# Side-chain requirements of a minibinder against endoribonuclease YbeY

This site on the alphaproteobacterial endoribonuclease YbeY mixes aromatic and aliphatic side chains with carboxylates and a cluster of histidines. A binder must cover the nonpolar surface while compensating polar groups for the water it displaces. The structures and outcomes described here were predicted by computation, and none was tested experimentally.

Target sequence: MITVEADISDLWPEQSNWEALAQTACQQAVSVSASDFLLAKDYETEISVCFSDNDTVHALNKTWRDKDRPTNVLSFPMMEAEELAEIKNRVGSECLLGDIILAFDVAKKEALEKGISLENHVTHLITHGTLHLLGYDHILDNEAEIMEDLERKALAQLDIPDPYSDHETGKEGLDG

Starting 70-residue minibinder: PDPELLREIEELIEQLAREWDPVYAKIWGDKFRRRVREGAYESILRQLKNWIRRWVENKEHPSQFGKAWN

This is the structural model for those sequences.
């Protein structure tokens, strides 16, 4: 069972239920992944999602990725692939998968540029970040294709249009 | 929750702030205190402690064990 702990900055519009959005996006990302066993009620898994600001994400991006600029989303995995494989065999395991941190102004600007709702764009960013927590990556082209296909699948189950319709490489709109 | 466990986590968060990243340490500190207030499982708090300790004690850039991604 996946439980999302959301921490929501005042910048994020109160009209949207961001915690429910994050819960849905994380569950869908897990459901399409190789770690879908985490959905079973016999497992207790926590994901932290921070709905944050550009200054916070900028500082983290500089410290952890050596990039002195804000970005849309950062993920901080707490489980290695070997650890996930081990907990699959230990029914009743309780784990903290990691943290996802979002930058409001970057996400908002990207949604406007793409002509999509902030909610749909943020759902994609959280799906992307959750796949990183599960050990997926997009450094190599084949890795990017695999990860993009999972993102499309997760978003399609939520009736969200394919964010990669114009590209095949996974470089569009996601900076990580 | 065990008061010694809570104290140990606070000390590790303070060490993380001094030696690695005050921004991330603040985020974890706020989350840790919220989890305690909301009655988080002790097993989750022990996983948090072990994770922070691993970063602080390994003296390695966290990107080698739990990389930040976007």
């Amino acid at each position: 069972m996946i439980t999302v702990e959301a921490d929501i900055s005042d910048l994020w519009p109160e009209q949207s239920n961001w915690e429910a959005l994050a819960q849905t996006a994380c569950q869908q990302a897990v459901s399409v992944s190789a770690s879908d066993f985490l959905l079973a009620k016999d497992y207790e898994t926590e994901i932290s999602v921070c709905f944050s600001d550009n200054d916070t994400v900028h500082a983290l991006n500089k410290t952890w990725r050596d990039k002195d600029r804000p970005t849309n989303v950062l993920s901080f995995p707490m489980m290695e692939a070997e650890e996930l494989a081990e907990i699959k065999n230990r029914v009743g395991s309780e784990c903290l998968l990691g943290d996802i941190i979002l930058a409001f102004d970057v996400a908002k600007k990207e949604a406007l540029e793409k002509g999509i709702s902030l909610e749909n764009h943020v759902t994609h960013l959280i799906t992307h970040g959750t796949l990183h927590l599960l050990g997926y990556d997009h450094i190599l082209d084949n890795e990017a294709e695999i990860m993009e296909d999972l993102e499309r699948k997760a978003l399609a189950q939520l009736d969200i249009p394919d964010p990669y319709s114009d590209h095949e490489t996974g470089k569009e709109g996601l900076d990580g | 929750p065990d008061p010694e466990l809570l104290r140990e986590i606070e000390e590790l968060i303070e060490q993380l702030a001094r030696e690695w990243d005050p921004v991330y340490a603040k985020i974890w500190g706020d989350k840790f205190r919220r989890r305690v207030r909301e009655g988080a499982y002790e097993s989750i708090l022990r996983q948090l402690k072990n994770w922070i300790r691993r970063w602080v004690e390994n003296k390695e850039h966290p990107s080698q064990f739990g990389k930040a991604w976007n």

Each round mutated the incumbent, the best design up to that point, and only improvements were carried forward.

## 1. Trp51Phe

Trp51, in binder helix 3, lay against target Pro77 and Met78. Introducing phenylalanine kept predicted affinity about the same, and the incumbent stood. The smaller ring reached only Met78, suggesting that the Pro77 contact added little.

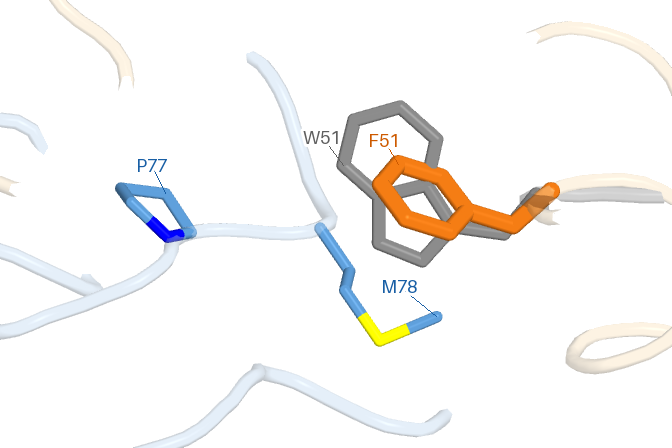
Trp51Phe, with the old side chain gray, the new one orange, and target Pro77 and Met78 blue. The close-ups each come from a single predicted structure, whose polar contacts are dashed; the text counts only contacts that most of the models share.

## 2. Lys31Glu

Lys31, in binder helix 2, hydrogen-bonded to target Ser48 and formed a salt bridge with Asp99. With glutamate, the modelled complex was less stable. The new residue could not be placed reliably, but repulsion from Asp99 was a plausible cause.

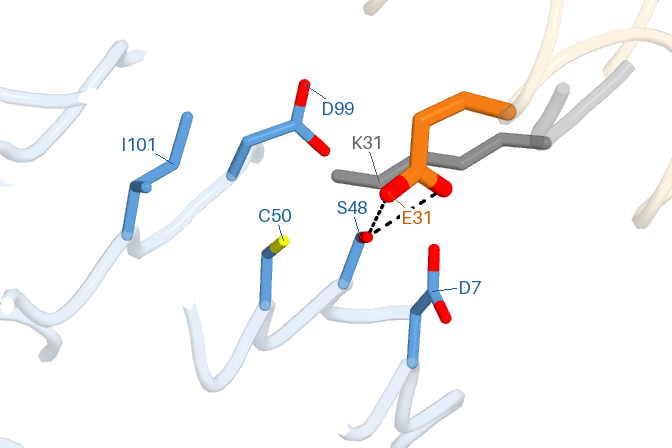
Lys31Glu beside target Ser48 and Asp99.

## 3. Gly66Ala

Gly66, in the binder's C-terminal loop, only grazed target Pro77. Changing it to alanine enhanced predicted binding and gave a new incumbent. Alanine settled against target Arg65 and Phe76, probably burying more surface while restraining a flexible backbone.

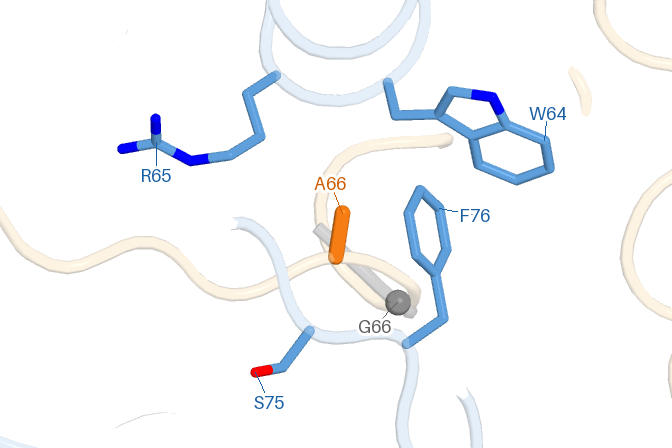
Gly66Ala near target Arg65 and Phe76, with the old binder superimposed on the new pose.

## 4. Ala68Leu

In the same loop, Ala68 touched target Arg65, and its backbone hydrogen-bonded to His132 and His138. Computed binding deteriorated with leucine. The Arg65 contact survived but both hydrogen bonds disappeared, suggesting that the added bulk displaced the backbone.

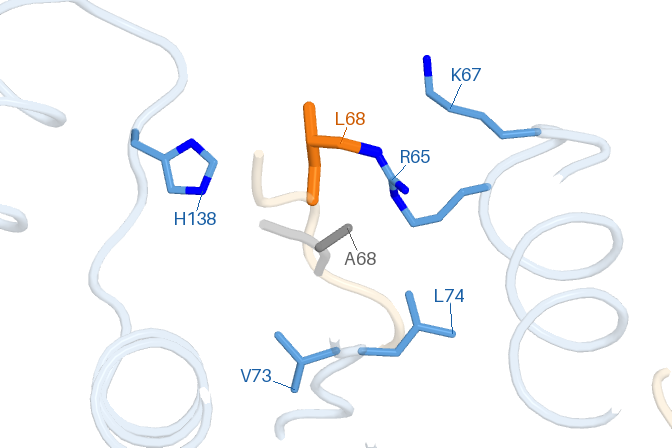
Ala68Leu near target Arg65, Leu74 and His138.

## 5. Trp55Leu

Trp55, in binder helix 3, spanned target Trp64 and Met78. Leucine improved predicted affinity over the incumbent and was retained. It touched only Trp64, while binder Ile44 gained target Leu96 and binder Trp51 gained target Pro77. The smaller residue may have let the helix seat better.

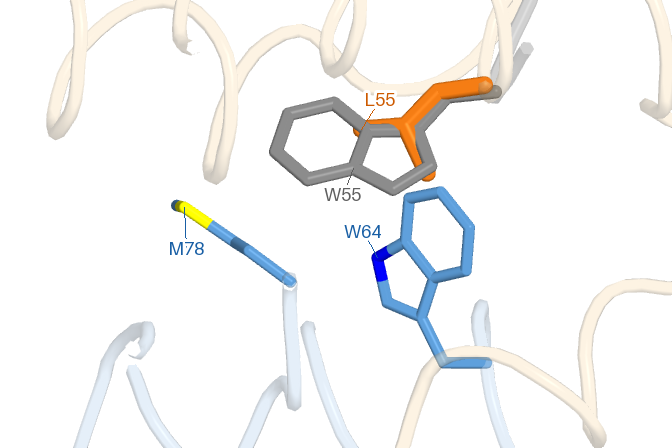
Trp55Leu beside target Trp64 and Met78.

## 6. Trp69Ala

Binder loop residue Trp69 contacted target Asn72, Val73, His124, Leu125 and His128, with a backbone hydrogen bond to His138. The alanine variant was predicted to stabilize binding and became the incumbent. Alanine touched just target His128 and Leu174, while binder Tyr41 gained a hydrogen bond to target Glu44. The local contacts did not explain the improvement.

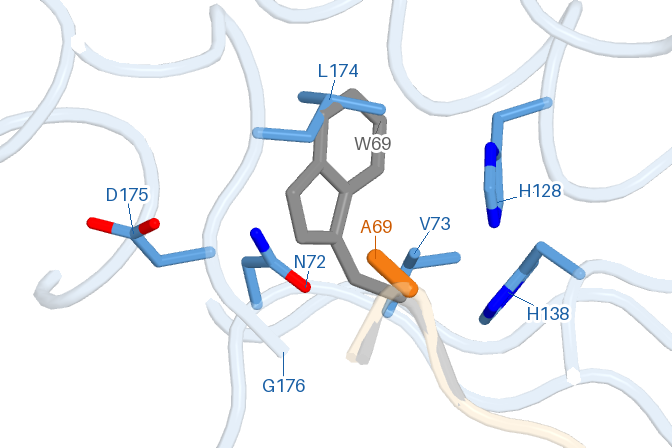
Trp69Ala among target Asn72, His128, His138 and Leu174.

## 7. Asp21Asn

Asp21, in the loop between binder helices 1 and 2, rested on target Thr63 and Trp64 and hydrogen-bonded to the latter. Introducing asparagine sharply lowered predicted affinity. Only the Thr63 contact remained. Because the two residues are similar in size, the loss pointed to the carboxylate, a stronger hydrogen-bond acceptor than an amide.

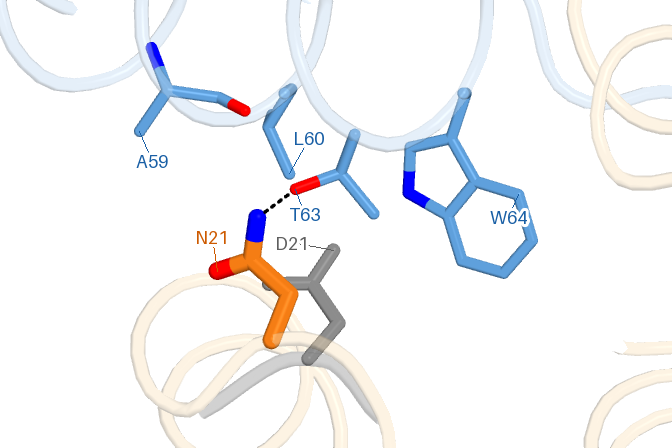
Asp21Asn beside target Thr63 and Trp64.

## 8. Lys67Pro

Binder loop residue Lys67 paired backbone to backbone with target Ser75, touched Pro77 and His132, and formed a salt bridge with Asp137. With proline, the complex was expected to be far less stable. Proline instead met target Trp64, Arg65, Leu74 and Phe76, and binder Ala68 took over the Ser75 bond. Lacking both charge and an amide hydrogen, proline apparently forced the loop out of register.

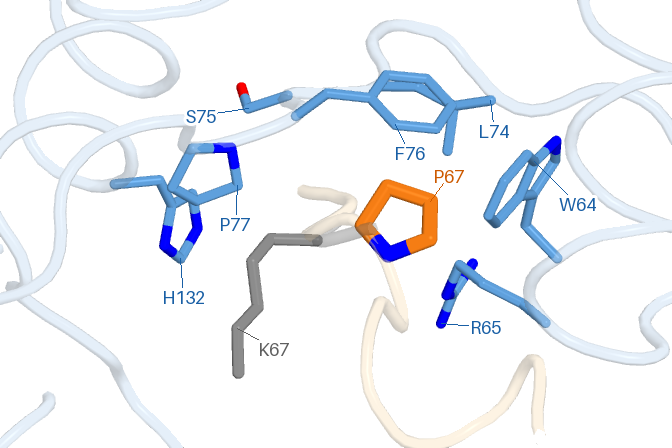
Lys67Pro near target Trp64, Ser75, Phe76 and His132.

## 9. Tyr24Val + Arg34His + Asn70His

In binder helix 2, Tyr24 contacted target Leu60 and Phe76 and hydrogen-bonded to Asp99, while Arg34 formed salt bridges with target Glu5 and Asp7. The binder's terminal Asn70 hydrogen-bonded to the backbone of target Gly176. Together, the mutations impaired predicted binding.

Val24 shifted to target Thr63 and Trp64, His34 scarcely reached Glu5, and His70 had no lasting partner. Lost polar interactions probably contributed, although no single mutation could be blamed.

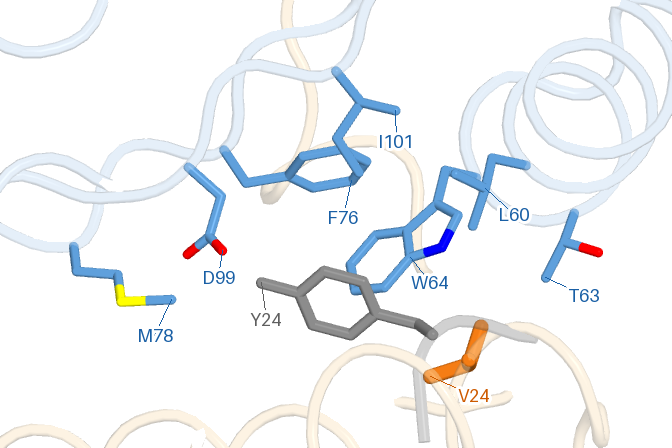
Tyr24Val among target Leu60, Trp64, Phe76 and Asp99.

## 10. Trp20Val

Trp20, in binder helix 1, leaned on target Thr63 and Trp64. Modelled binding improved with valine, which was carried forward. Valine kept the Trp64 contact, while binder Tyr24 gained target Trp64 and binder Ile27 gained target Cys50 and Ile101. Removing bulk may have let helix 2 repack favorably, despite some lost contacts.

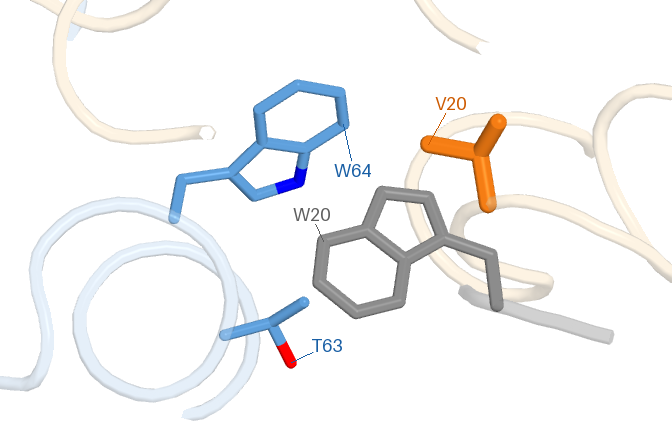
Trp20Val beside target Thr63 and Trp64.

## 11. Trp28Val + Tyr41His + Ala66Tyr

Trp28, in binder helix 2, now only brushed target Met78 and Asp99. In the binder's loops, Tyr41 had no consistent partner and Ala66 touched target Trp64, Arg65 and Phe76. The triple variant's predicted affinity declined from the incumbent's.

Val28 remained marginal, His41 hydrogen-bonded to target Glu44 and Glu94, and Tyr66 added target Leu74 and a bond to the Arg65 backbone. Packing lost by binder Ile27 and Phe32 may have outweighed these gains, but the individual effects were unresolved.

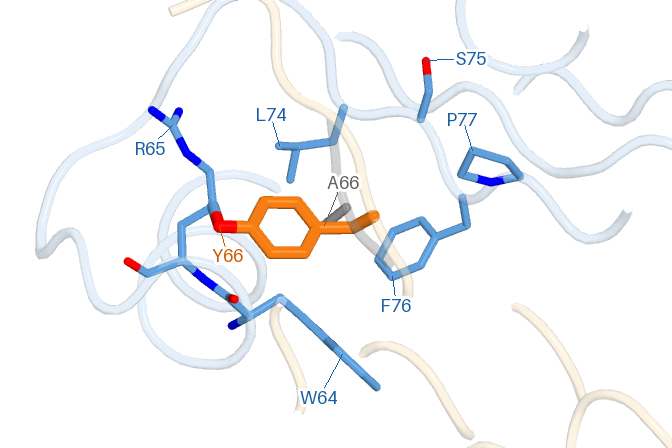
Ala66Tyr near target Trp64, Arg65, Leu74 and Phe76.

## 12. Ala69Gln

Binder loop residue Ala69 touched target His128 and Leu174. Glutamine was predicted to be neutral for binding, so alanine stayed. The amide hydrogen-bonded to target Asn72 and the His128 contact persisted. The new bond perhaps only repaid the cost of shedding water.

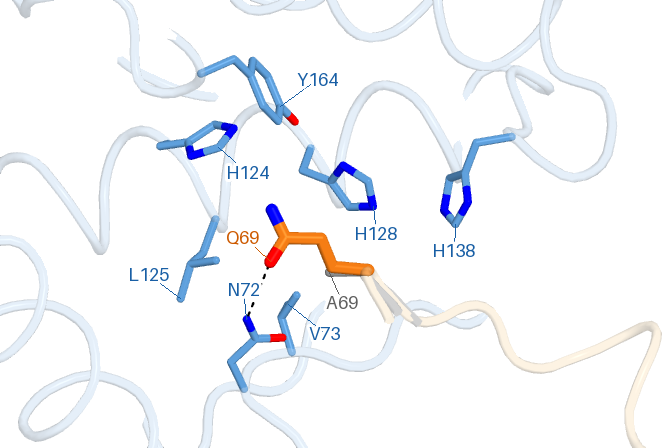
Ala69Gln near target Asn72 and His128.

## 13. Arg34Val

In this incumbent, helix 2 residue Arg34 made only glancing contact with target Asp7. Introducing valine left computed affinity about the same, and arginine remained. Valine found no regular partner, consistent with a peripheral position.

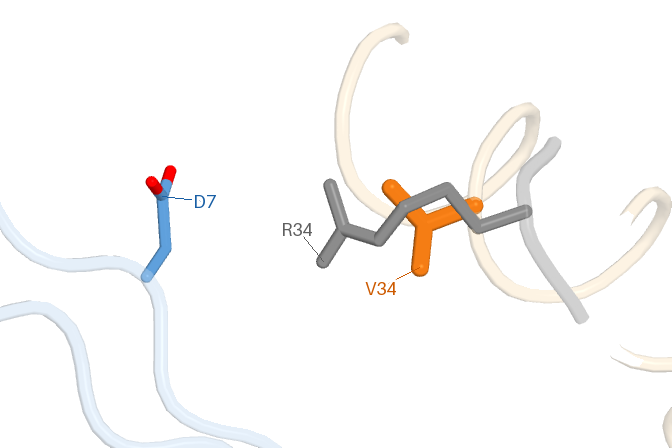
Arg34Val near target Asp7.

## 14. Arg35Leu

Arg35, in binder helix 2, formed a salt bridge with target Glu46. With leucine, the modelled complex was about as stable as before, and the incumbent stood. Leucine merely skimmed target Glu46 and Leu96, so the bridge seemed dispensable, as solvent-exposed ion pairs often are.

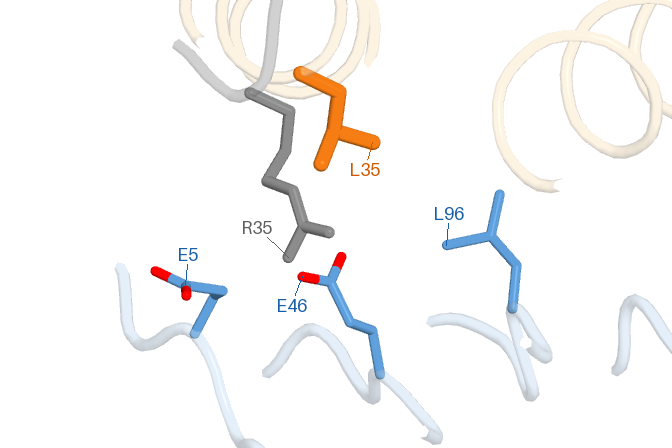
Arg35Leu near target Glu5, Glu46 and Leu96.

## 15. Asp21Phe

Binder loop residue Asp21 still touched target Thr63 and hydrogen-bonded to Trp64. Changing it to phenylalanine severely impaired predicted binding. The ring lost both partners and met target Ala59 instead. As with asparagine, loss of the carboxylate's bond to Trp64 was the likely cause.

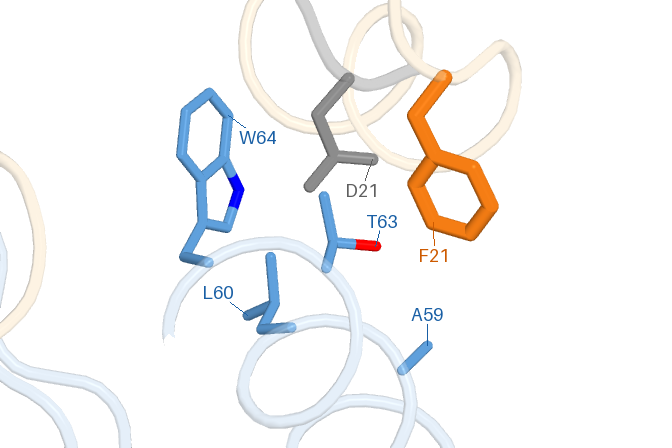
Asp21Phe beside target Ala59, Thr63 and Trp64.

## 16. Arg35Leu + Tyr41Ser + Trp51Tyr

Binder Arg35 paired with target Glu46, binder Tyr41 lacked a stable partner, and binder Trp51 covered target Pro77 and Met78. Predicted binding improved after the three mutations, and all were retained.

Leu35 made little contact, Ser41 hydrogen-bonded to target Glu94, and Tyr51 kept target Met78. Arg35Leu alone had been neutral, which suggested a role for the other two mutations or the combination, without isolating either.

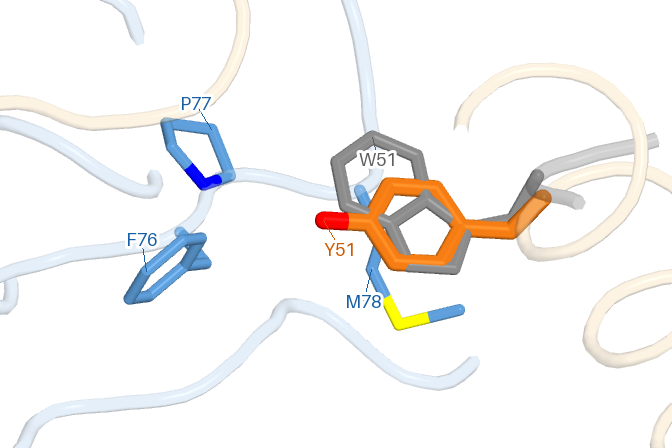
Trp51Tyr beside target Phe76, Pro77 and Met78.

## The best design and what the predictions favored

The round 16 variant was the best overall, with far better predicted binding than the start. It carried Trp20Val + Arg35Leu + Tyr41Ser + Trp51Tyr + Trp55Leu + Gly66Ala + Trp69Ala.

Final sequence: PDPELLREIEELIEQLAREVDPVYAKIWGDKFRRLVREGASESILRQLKNYIRRLVENKEHPSQFAKAAN

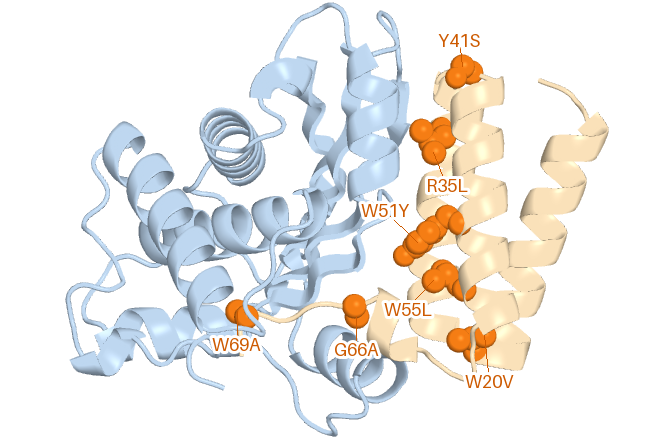
The final complex, with the target pale blue, the binder pale orange and side chains that differ from the start as orange spheres.

The predictions most strongly favored two binder anchors: aspartate at 21, bonded to target Trp64, and lysine at 67, whose backbone paired with target Ser75 while its charge met Asp137. Binder Lys31 and Tyr24 complemented target Asp99, although the tyrosine was never mutated alone.

Around these anchors, the models preferred modest nonpolar side chains: valine at 20 and leucine at 55 against target Trp64, and alanine at 66 and 68. Position 69 accepted alanine or glutamine, position 51 accepted different aromatic rings against target Met78, and either arginine at 34 or 35 could be replaced. The features to avoid were loss of the carboxylate at 21, proline at 67, negative charge at 31, added bulk at 68, and tryptophan at 20, 55 or 69.